The site on this methyltransferase posed a problem of mixed chemistry. Leucine, valine and phenylalanine side chains lay beside charged residues and exposed backbone, so a 69-residue minibinder had to cover nonpolar surface without stranding polar groups. All structures and outcomes here are predictions, with no measured affinity behind them.

Target sequence: MRPGELVFDIGAGEGALTAHLVRAGARVVAVELHPRRVGVLRERFPGITVVHADAASIRLPGRPFRVVANPPYGISSRLLRTLLAPNSGLVAADLVLQRALVCKFASRNARRFTLTVGLMLPRRAFLPPPHVDSAVLVVRRRKCGDWQGR

Starting binder: MDDESDEEIEDILKKLKELKEKVRDPELKKLVEKFEKILKEMKSKNKKKPKKKLTMEQFQAIIYPLRIR

Structure prediction before any mutation:
């Protein structure tokens, strides 16, 4: 993470991840649907942008940006399609999603992005345990000339 | 099998070791080490539930080191 990079914290909640991004010097945009959580984020982080919005409906900038998110599972596929669109400015994303979805998207031969499995998150490691296992989907924009992996 | 294989657990542990080397914040390093301990207790040879677990909020703090690259 370089200082000053634009980072979207989608589904920011009460700002646990947001705090770490701010400490790293990122230019943070926190997206949250729940009005009480938006208020908490604005109070805790007066120097960031807080967008009160549904993550599935946000407008993303044309300039380079990164995403870190633990979105509601019901919108995960729509968010992924938005981030991976041909005209996306996305440089990198780290998304906590259901393991099955991560595995489905990982190893796809996407033209503009590599999609890999990051950390596996066994449900048994967590309290309360989620209903299903999770994993981190790691999305990185391909550099020119490296899009035809085997 | 429905349970994580020892190989899957070892892959997670390898990534956490790499992450721990990049982490400067002592509180984050402790969380990575806690996750490492939990995973070691989950290996099939022991097969018992970990004594301590993470909250998802604690794990969200660890996501930050993954993006340092």
């Amino acid at each position: 993470m370089r200082p000053g990079e634009l980072v979207f914290d989608i589904g920011a909640g009460e700002g646990a991840l947001t705090a770490h991004l701010v400490r790293a010097g990122a230019r943070v945009v926190a997206v949250e649907l729940h009005p009480r959580r938006v208020g908490v984020l604005r109070e805790r982080f007066p120097g960031i942008t807080v967008v009160h919005a549904d993550a599935a409906s946000i407008r993303l900038p044309g300039r380079p940006f990164r995403v870190v998110a633990n979105p509601p599972y019901g919108i995960s596929s729509r968010l992924l399609r938005t981030l991976l669109a041909p005209n996306s400015g996305l440089v990198a994303a780290d998304l906590v999603l259901q393991r099955a979805l991560v595995c489905k998207f990982a190893s796809r031969n996407a033209r503009r992005f590599t999609l890999t499995v990051g950390l596996m998150l066994p449900r048994r490691a967590f309290l309360p345990p989620p209903h299903v296992d999770s994993a981190v989907l790691v999305v990185r924009r391909r550099k020119c000339g490296d899009w035809q992996g085997r | 099998m429905d349970d994580e294989s020892d190989e899957e657990i070892e892959d997670i542990l390898k990534k956490l070791k790499e992450l721990k080397e990049k982490v400067r914040d002592p509180e984050l390093k402790k969380l990575v080490e806690k996750f490492e301990k939990i995973l070691k207790e989950m290996k099939s040879k022991n097969k018992k539930k970990p004594k301590k677990k993470l909250t998802m909020e604690q794990f969200q703090a660890i996501i930050y080191p993954l993006r340092i690259r």

The binder's third helix lay across the target's Val68, Val96, Leu119 and Phe126, while the loop before it followed target residues 125 to 127. Each step made several changes to the running best at once, so the role of any one change is an inference.

## Step 1: positions 15, 25, 56 and 57

K15R, D25E, M56L and E57W weakened the modelled interaction, and the variant could not be placed reliably. Binder Lys15 had hydrogen-bonded to the target's Val117 and Gly118 backbone, Asp25 had paired with Arg23, Met56 had touched Phe126, and Glu57 had met Ala16. Tryptophan was the largest addition and may not have fitted.

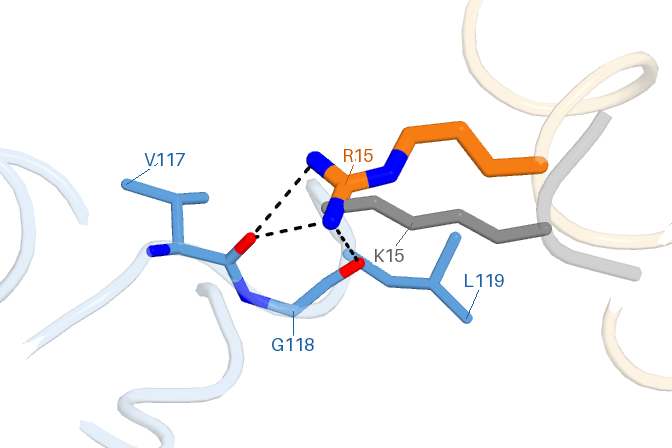
K15R near Val117, Gly118 and Leu119, with the old side chain gray, the new one orange and target residues blue. Here and below, any dashes link polar atoms that lie close in one sampled model; only those that persist from model to model count as bonds in the text.

## Step 2: positions 50, 53, 60 and 61

With P50E, K53Y, Q60F and A61E, the design scored far below the start. No dependable pose emerged. Binder Lys53 had lain along target residues 125 to 127 and Ala61 against His20, whereas Pro50 and Gln60 had only grazed the surface. New rings at 53 and 60 may have crowded the interface.

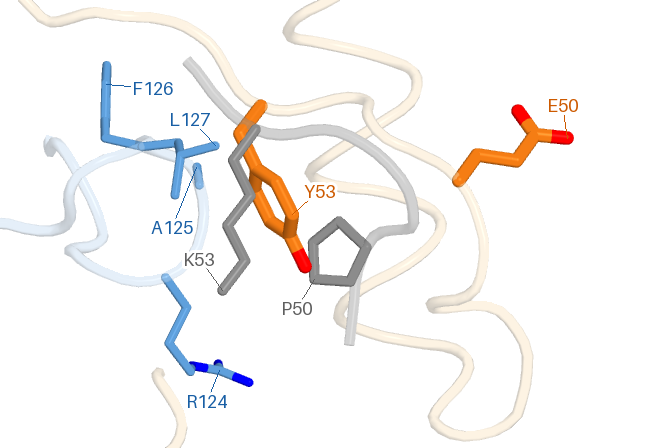
K53Y and P50E beside target Arg124, Ala125, Phe126 and Leu127.

## Step 3: positions 53, 54, 56 and 59

K53E, L54G, M56K and F59L made the modelled interaction much weaker and left the pose uncertain. All four original residues had touched the target's Phe126, and binder Phe59 had also reached Val96, Leu119, Leu121 and Val136. Shrinking that ring and adding charges nearby plausibly undermined a hydrophobic cluster.

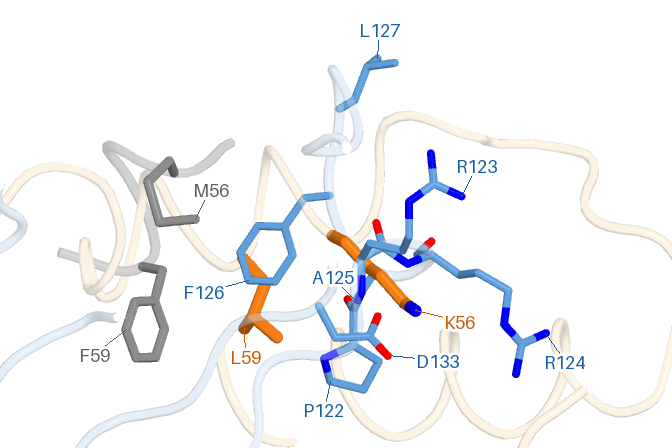
F59L and M56K near target Pro122 to Leu127, with the variant laid onto the earlier pose.

## Step 4: positions 4, 60 and 67

E4I, Q60M and R67Q scored above the start and became the running best. Binder Ile4 gave up a salt bridge to the target's Arg124, but covered Met120 and Pro122 and removed a negative charge near Asp133. Met60 settled against target Leu17, Ala69 and Val96, nonpolar partners presumably better suited to it than to glutamine. Gln67 stayed beside Asp94 but lost the arginine's contacts with target Met1 and Val68.

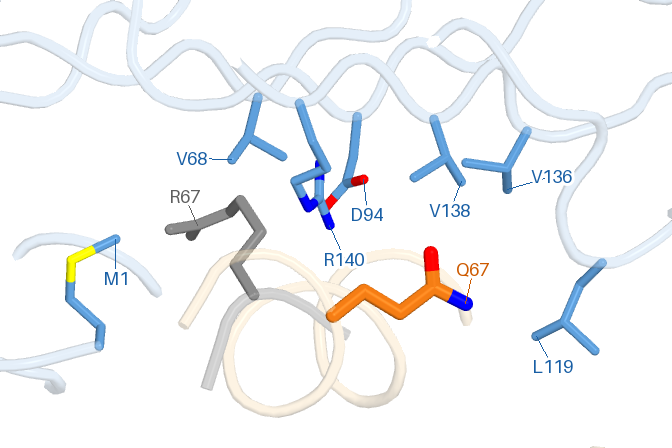
R67Q with target Met1, Val68, Asp94 and Arg140.

## Step 5: positions 16, 25, 54 and 64

The combination L16F, D25E, L54Y and Y64V fell far below the running best, with no trustworthy placement. Binder Tyr64 had covered the target's Met1, Leu21 and Val68, a span probably beyond valine. Meanwhile, larger rings replaced the leucines that had met target Leu119 and Phe126.

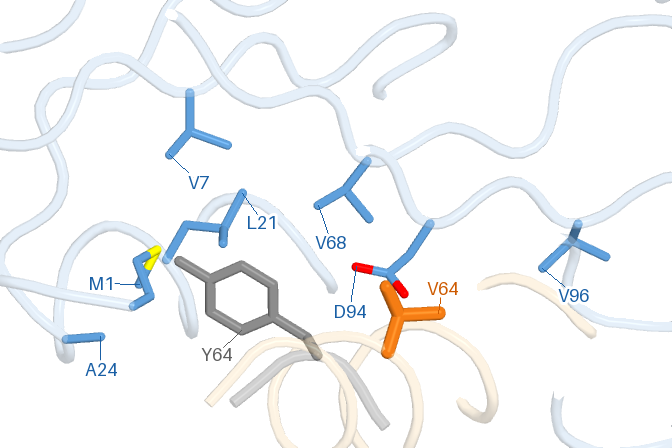
Y64V among target Met1, Val7, Leu21 and Val68.

## Step 6: positions 35, 53, 57 and 65

F35M, K53Q, E57P and P65Y strengthened the modelled interaction and were carried forward. In a shifted pose, binder Gln53 kept the lysine's contacts and added hydrogen bonds to the backbone of target Arg124 and Phe126, a natural role for an amide. Tyr65 lay against target Ala24 and bonded to its backbone, where proline had made no lasting contact. Pro57 touched Leu17 as well as Ala16, and position 35 exchanged Phe126 for Leu121.

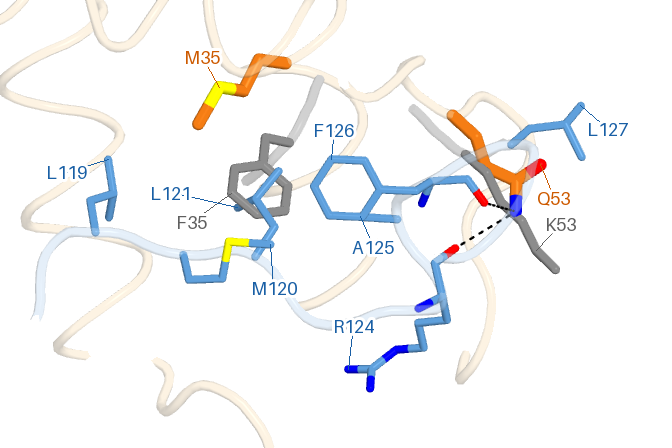
K53Q and F35M beside target Leu119 to Leu121 and Arg124 to Leu127.

## Step 7: positions 12 and 63

The pair I12Q and I63A scored above the running best and replaced it. Binder Gln12 still touched the target's Leu119, but also lay against Met120 and hydrogen-bonded to its backbone, which an isoleucine side chain cannot do. Ala63 largely withdrew from target Asp94 and Leu119, perhaps relieving crowding.

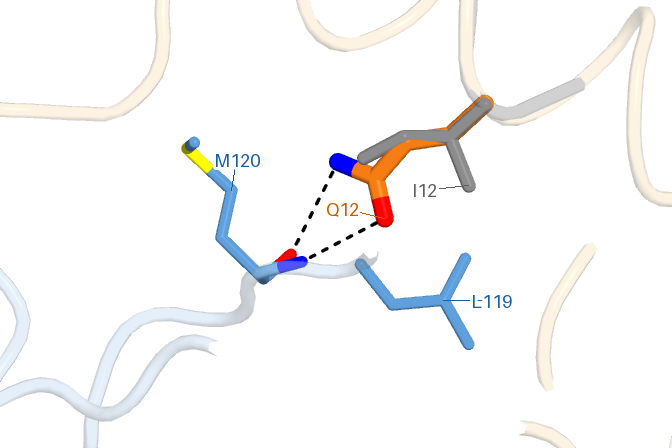
I12Q at target Leu119 and Met120, with the old binder laid onto the new pose.

## Step 8: positions 15, 50 and 64

After K15D, P50I and Y64Q, the modelled interaction was much weaker. Binder Tyr64 had spanned the target's Val7, Leu21 and Val68; glutamine retained only Leu21, suggesting a poor match to this nonpolar patch. Ile50 kept Arg124 but lost Ala125, and position 15 had no stable partner before or after.

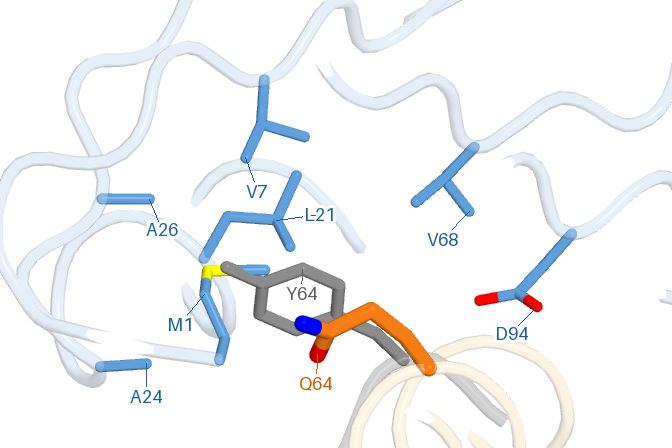
Y64Q with target Val7, Leu21 and Val68.

## Step 9: positions 59, 63 and 68

F59R, A63E and I68M scored far below the running best. Binder Arg59 bonded to the backbone of target Leu119, but retained only Phe126 from the ring's broad hydrophobic contacts. Glu63 brought a negative charge close to target Asp94, and Met68 lost Arg66. Both new charges probably sat in unfavorable surroundings.

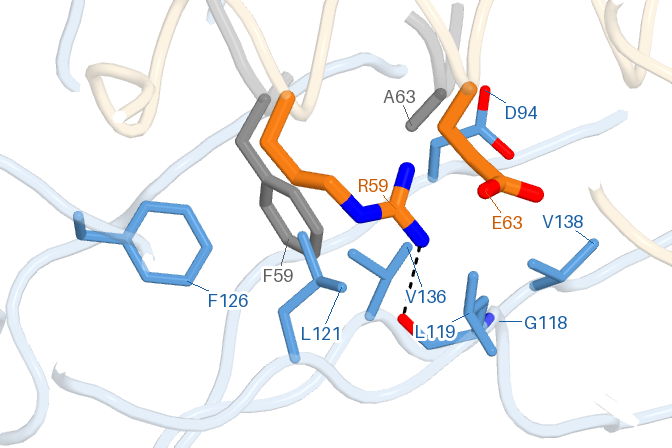
F59R and A63E near target Asp94, Leu119, Phe126 and Val136.

## Step 10: positions 4, 12, 53 and 63

Restoring starting residues through I4E, Q12I, Q53K and A63I greatly weakened the modelled interaction. Binder Ile12 and Lys53 stayed on the surface but lacked the glutamines' hydrogen bonds to the target's Met120 and Arg124 backbone, so proximity alone seemed insufficient. Glu4 lost Met120, while Ile63 returned to Asp94.

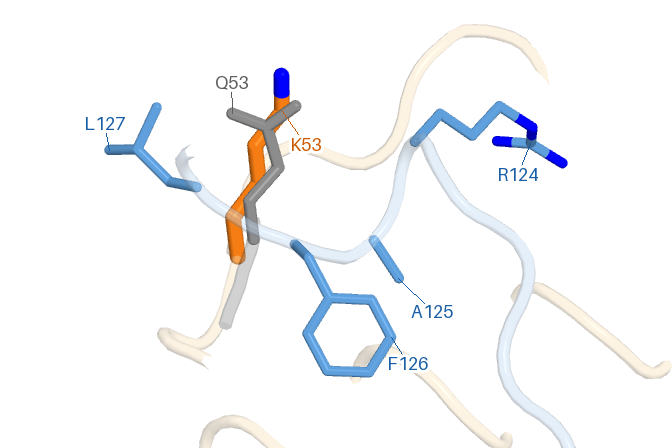
Q53K along target Arg124, Ala125, Phe126 and Leu127.

## Step 11: positions 39, 47, 53 and 62

A variant bearing L39I, K47V, Q53T and I62K scored far below the running best and had no reliable pose. Threonine may have been too short to reproduce binder Gln53's bond to target Arg124. Lys62 put a charge where isoleucine had met Leu119. Binder Leu39 had touched Leu121, and Lys47 had merely brushed Arg124.

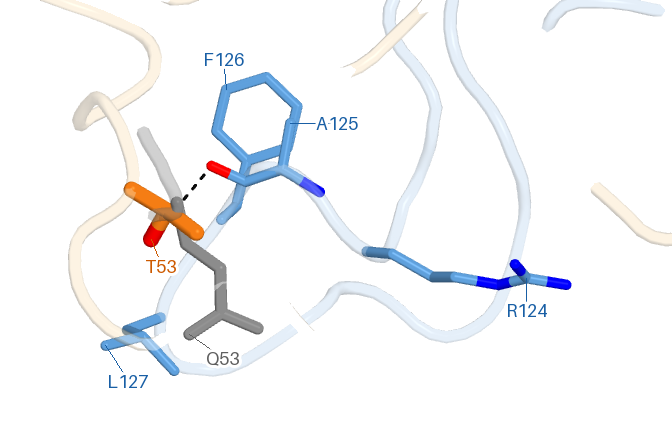
Q53T beside target Arg124 to Leu127.

## Step 12: positions 12 and 64

Q12I and Y64H together left the modelled interaction much weaker. Binder Ile12 again lost target Met120 and its backbone hydrogen bond. His64 kept Leu21 and Val68 but traded Val7 for the target's Met1; its smaller, more polar ring may have covered the patch less well.

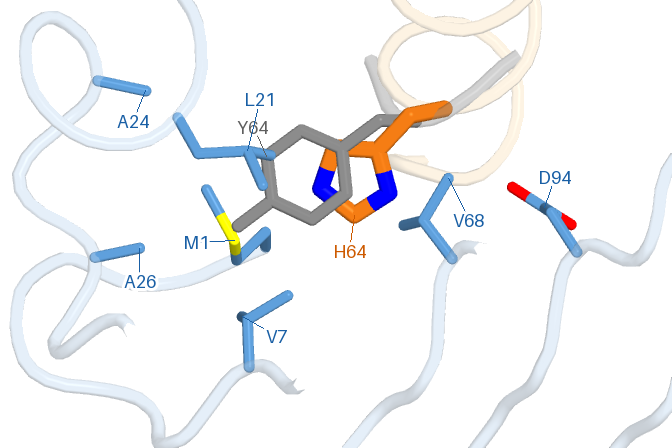
Y64H among target Met1, Val7, Leu21 and Val68.

## Step 13: positions 8, 61 and 64

With E8D, A61V and Y64I, the design dropped far below the running best. The shorter binder Asp8 still touched target Met120 but lost the salt bridge to Arg99. Val61 added Leu17 to its His20 contact. Ile64 met Leu17 and Val68 while leaving Val7 and Leu21, suggesting that hydrophobicity could not replace tyrosine's shape.

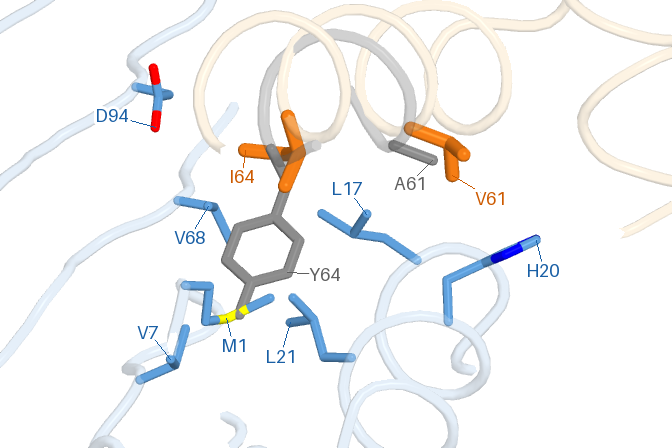
Y64I and A61V near target Val7, Leu17, His20, Leu21 and Val68.

## Step 14: positions 12, 25, 48 and 67

Q12I, D25A, K48Q and Q67I produced a much weaker modelled interaction. Binder Ile12 lost the bond to target Met120, and Ala25 the salt bridge to Arg23. Gln67 had hydrogen-bonded to target Arg66 and lain beside Asp94 and Arg140, whereas isoleucine met Gly118 and Val136. A new bond from Gln48's backbone to Arg124 apparently did not compensate.

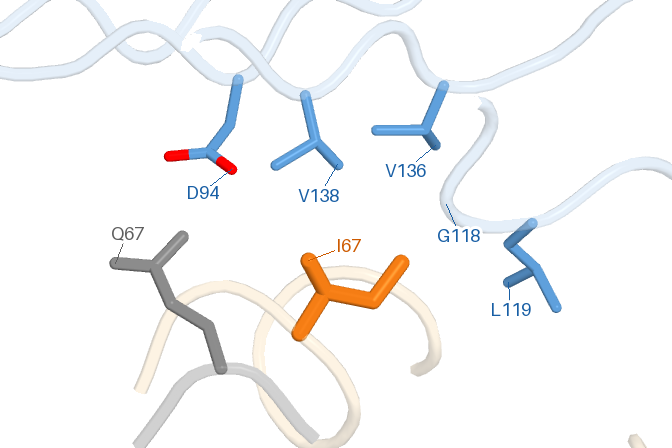
Q67I near target Asp94, Gly118 and Val136, with the old binder laid onto the new pose.

## Step 15: positions 25, 31, 59 and 64

The set D25Q, L31M, F59Q and Y64I scored far below the running best. The pose moved: binder Gln59 left the cluster around target Phe126 for Leu17, and Ile64 held no consistent contact. Gln25 lost the Arg23 salt bridge, and Met31 a marginal contact with His20. Removing both rings probably left the third helix poorly anchored.

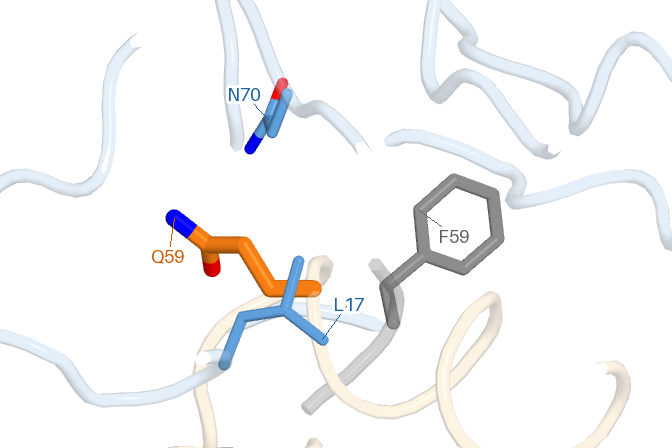
F59Q near target Leu17 and Asn70, with the old binder laid onto the new pose.

## Step 16: positions 64 and 68

Y64M and I68Q weakened the modelled interaction. Binder Met64 kept target Leu21 and Val68 but exchanged Val7 for Met1, so a long flexible chain seemed only a partial substitute for the ring. Gln68 gained a hydrogen bond to the target's Met1 backbone and lost Arg66.

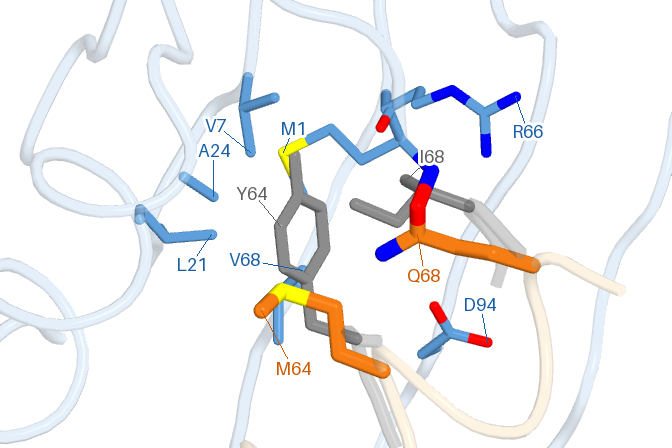
Y64M and I68Q beside target Met1, Leu21, Arg66 and Val68.

## Step 17: positions 1, 6, 42 and 49

M1D, D6L, M42L and K49P scored above the running best and were kept. Binder positions 1 and 6 remained without lasting partners, Leu42 touched target Pro122 as methionine had, and Pro49 still only skimmed Arg124. Elsewhere, binder Ile4 gained Pro122, Tyr65 gained target Met1, and Leu39 lost Leu121. These contacts do not clearly explain the improvement.

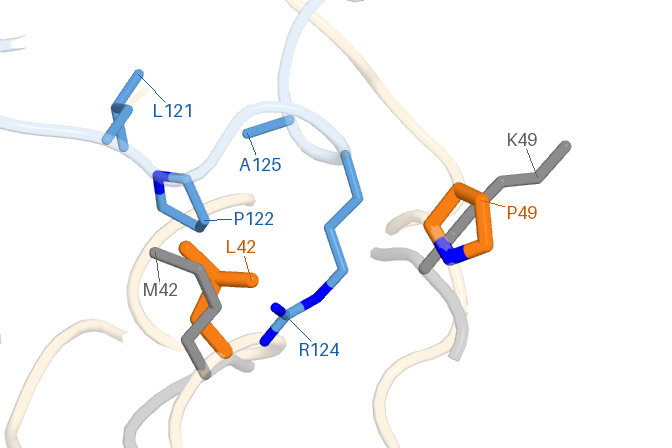
M42L and K49P near target Leu121, Pro122, Arg124 and Ala125.

## Step 18: positions 27, 38 and 57

E27D, I38L and P57A made the modelled interaction much weaker. Yet binder Asp27 formed a salt bridge with target Arg23, Leu38 met Ala125 more fully, and Ala57 kept proline's contacts with Ala16 and Leu17. Binder Tyr65 and Gln67 lost target Met1 and Arg140, respectively, but the contacts hardly account for so large a decline.

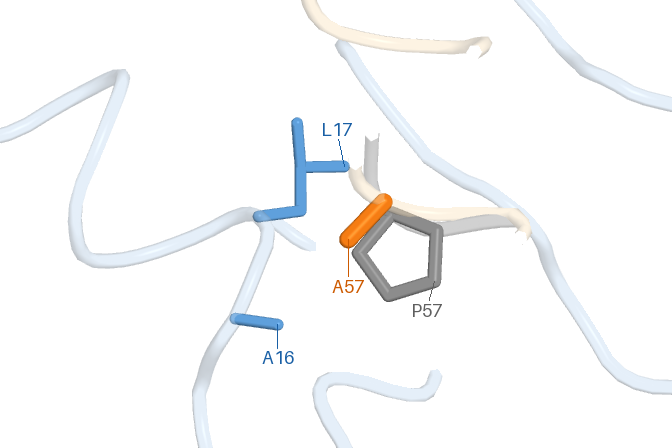
P57A against target Ala16 and Leu17.

## What the predictions favored

The best design came from step 17 and carried the changes of steps 4, 6, 7 and 17. It scored far above the start, with a confidently predicted interface.

Final binder: DDDISLEEIEDQLKKLKELKEKVRDPELKKLVEKMEKILKELKSKNKKPPKKQLTMPQFMAIAYYLQIR

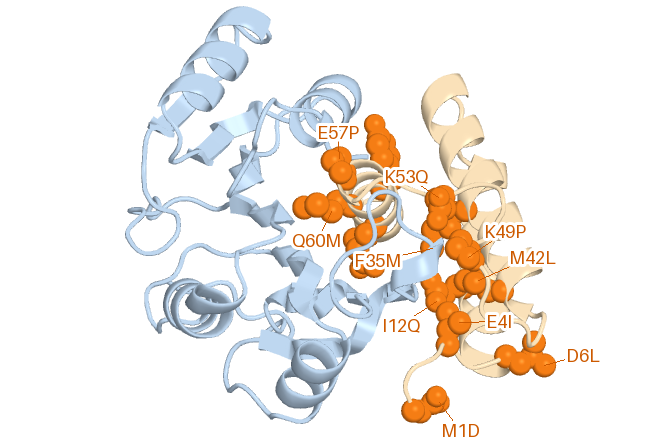
The final complex, with the target pale blue, the binder pale orange and side chains differing from the start as orange spheres.

The predictions favored a hydrophobic center on the binder's third helix: Phe59 among target Val96, Leu119, Leu121 and Phe126, Met60 against Leu17 and Ala69, and Tyr64 across Val7, Leu21 and Val68. Every variant replacing either ring scored lower, although none isolated that change. Pro57, Tyr65 and a small Ala63 accompanied gains.

Around this center, the models favored polar groups able to reach specific partners. Binder Gln12 and Gln53 bonded to the target's Met120 and Arg124 backbone, and Gln67 to Arg140, while Glu8 and Asp25 paired with Arg99 and Arg23. The choices to avoid, on this computed evidence, were smaller or polar residues at 59 and 64, an acid at 63 beside target Asp94, and replacements at 12 or 53 that give up the backbone hydrogen bonds.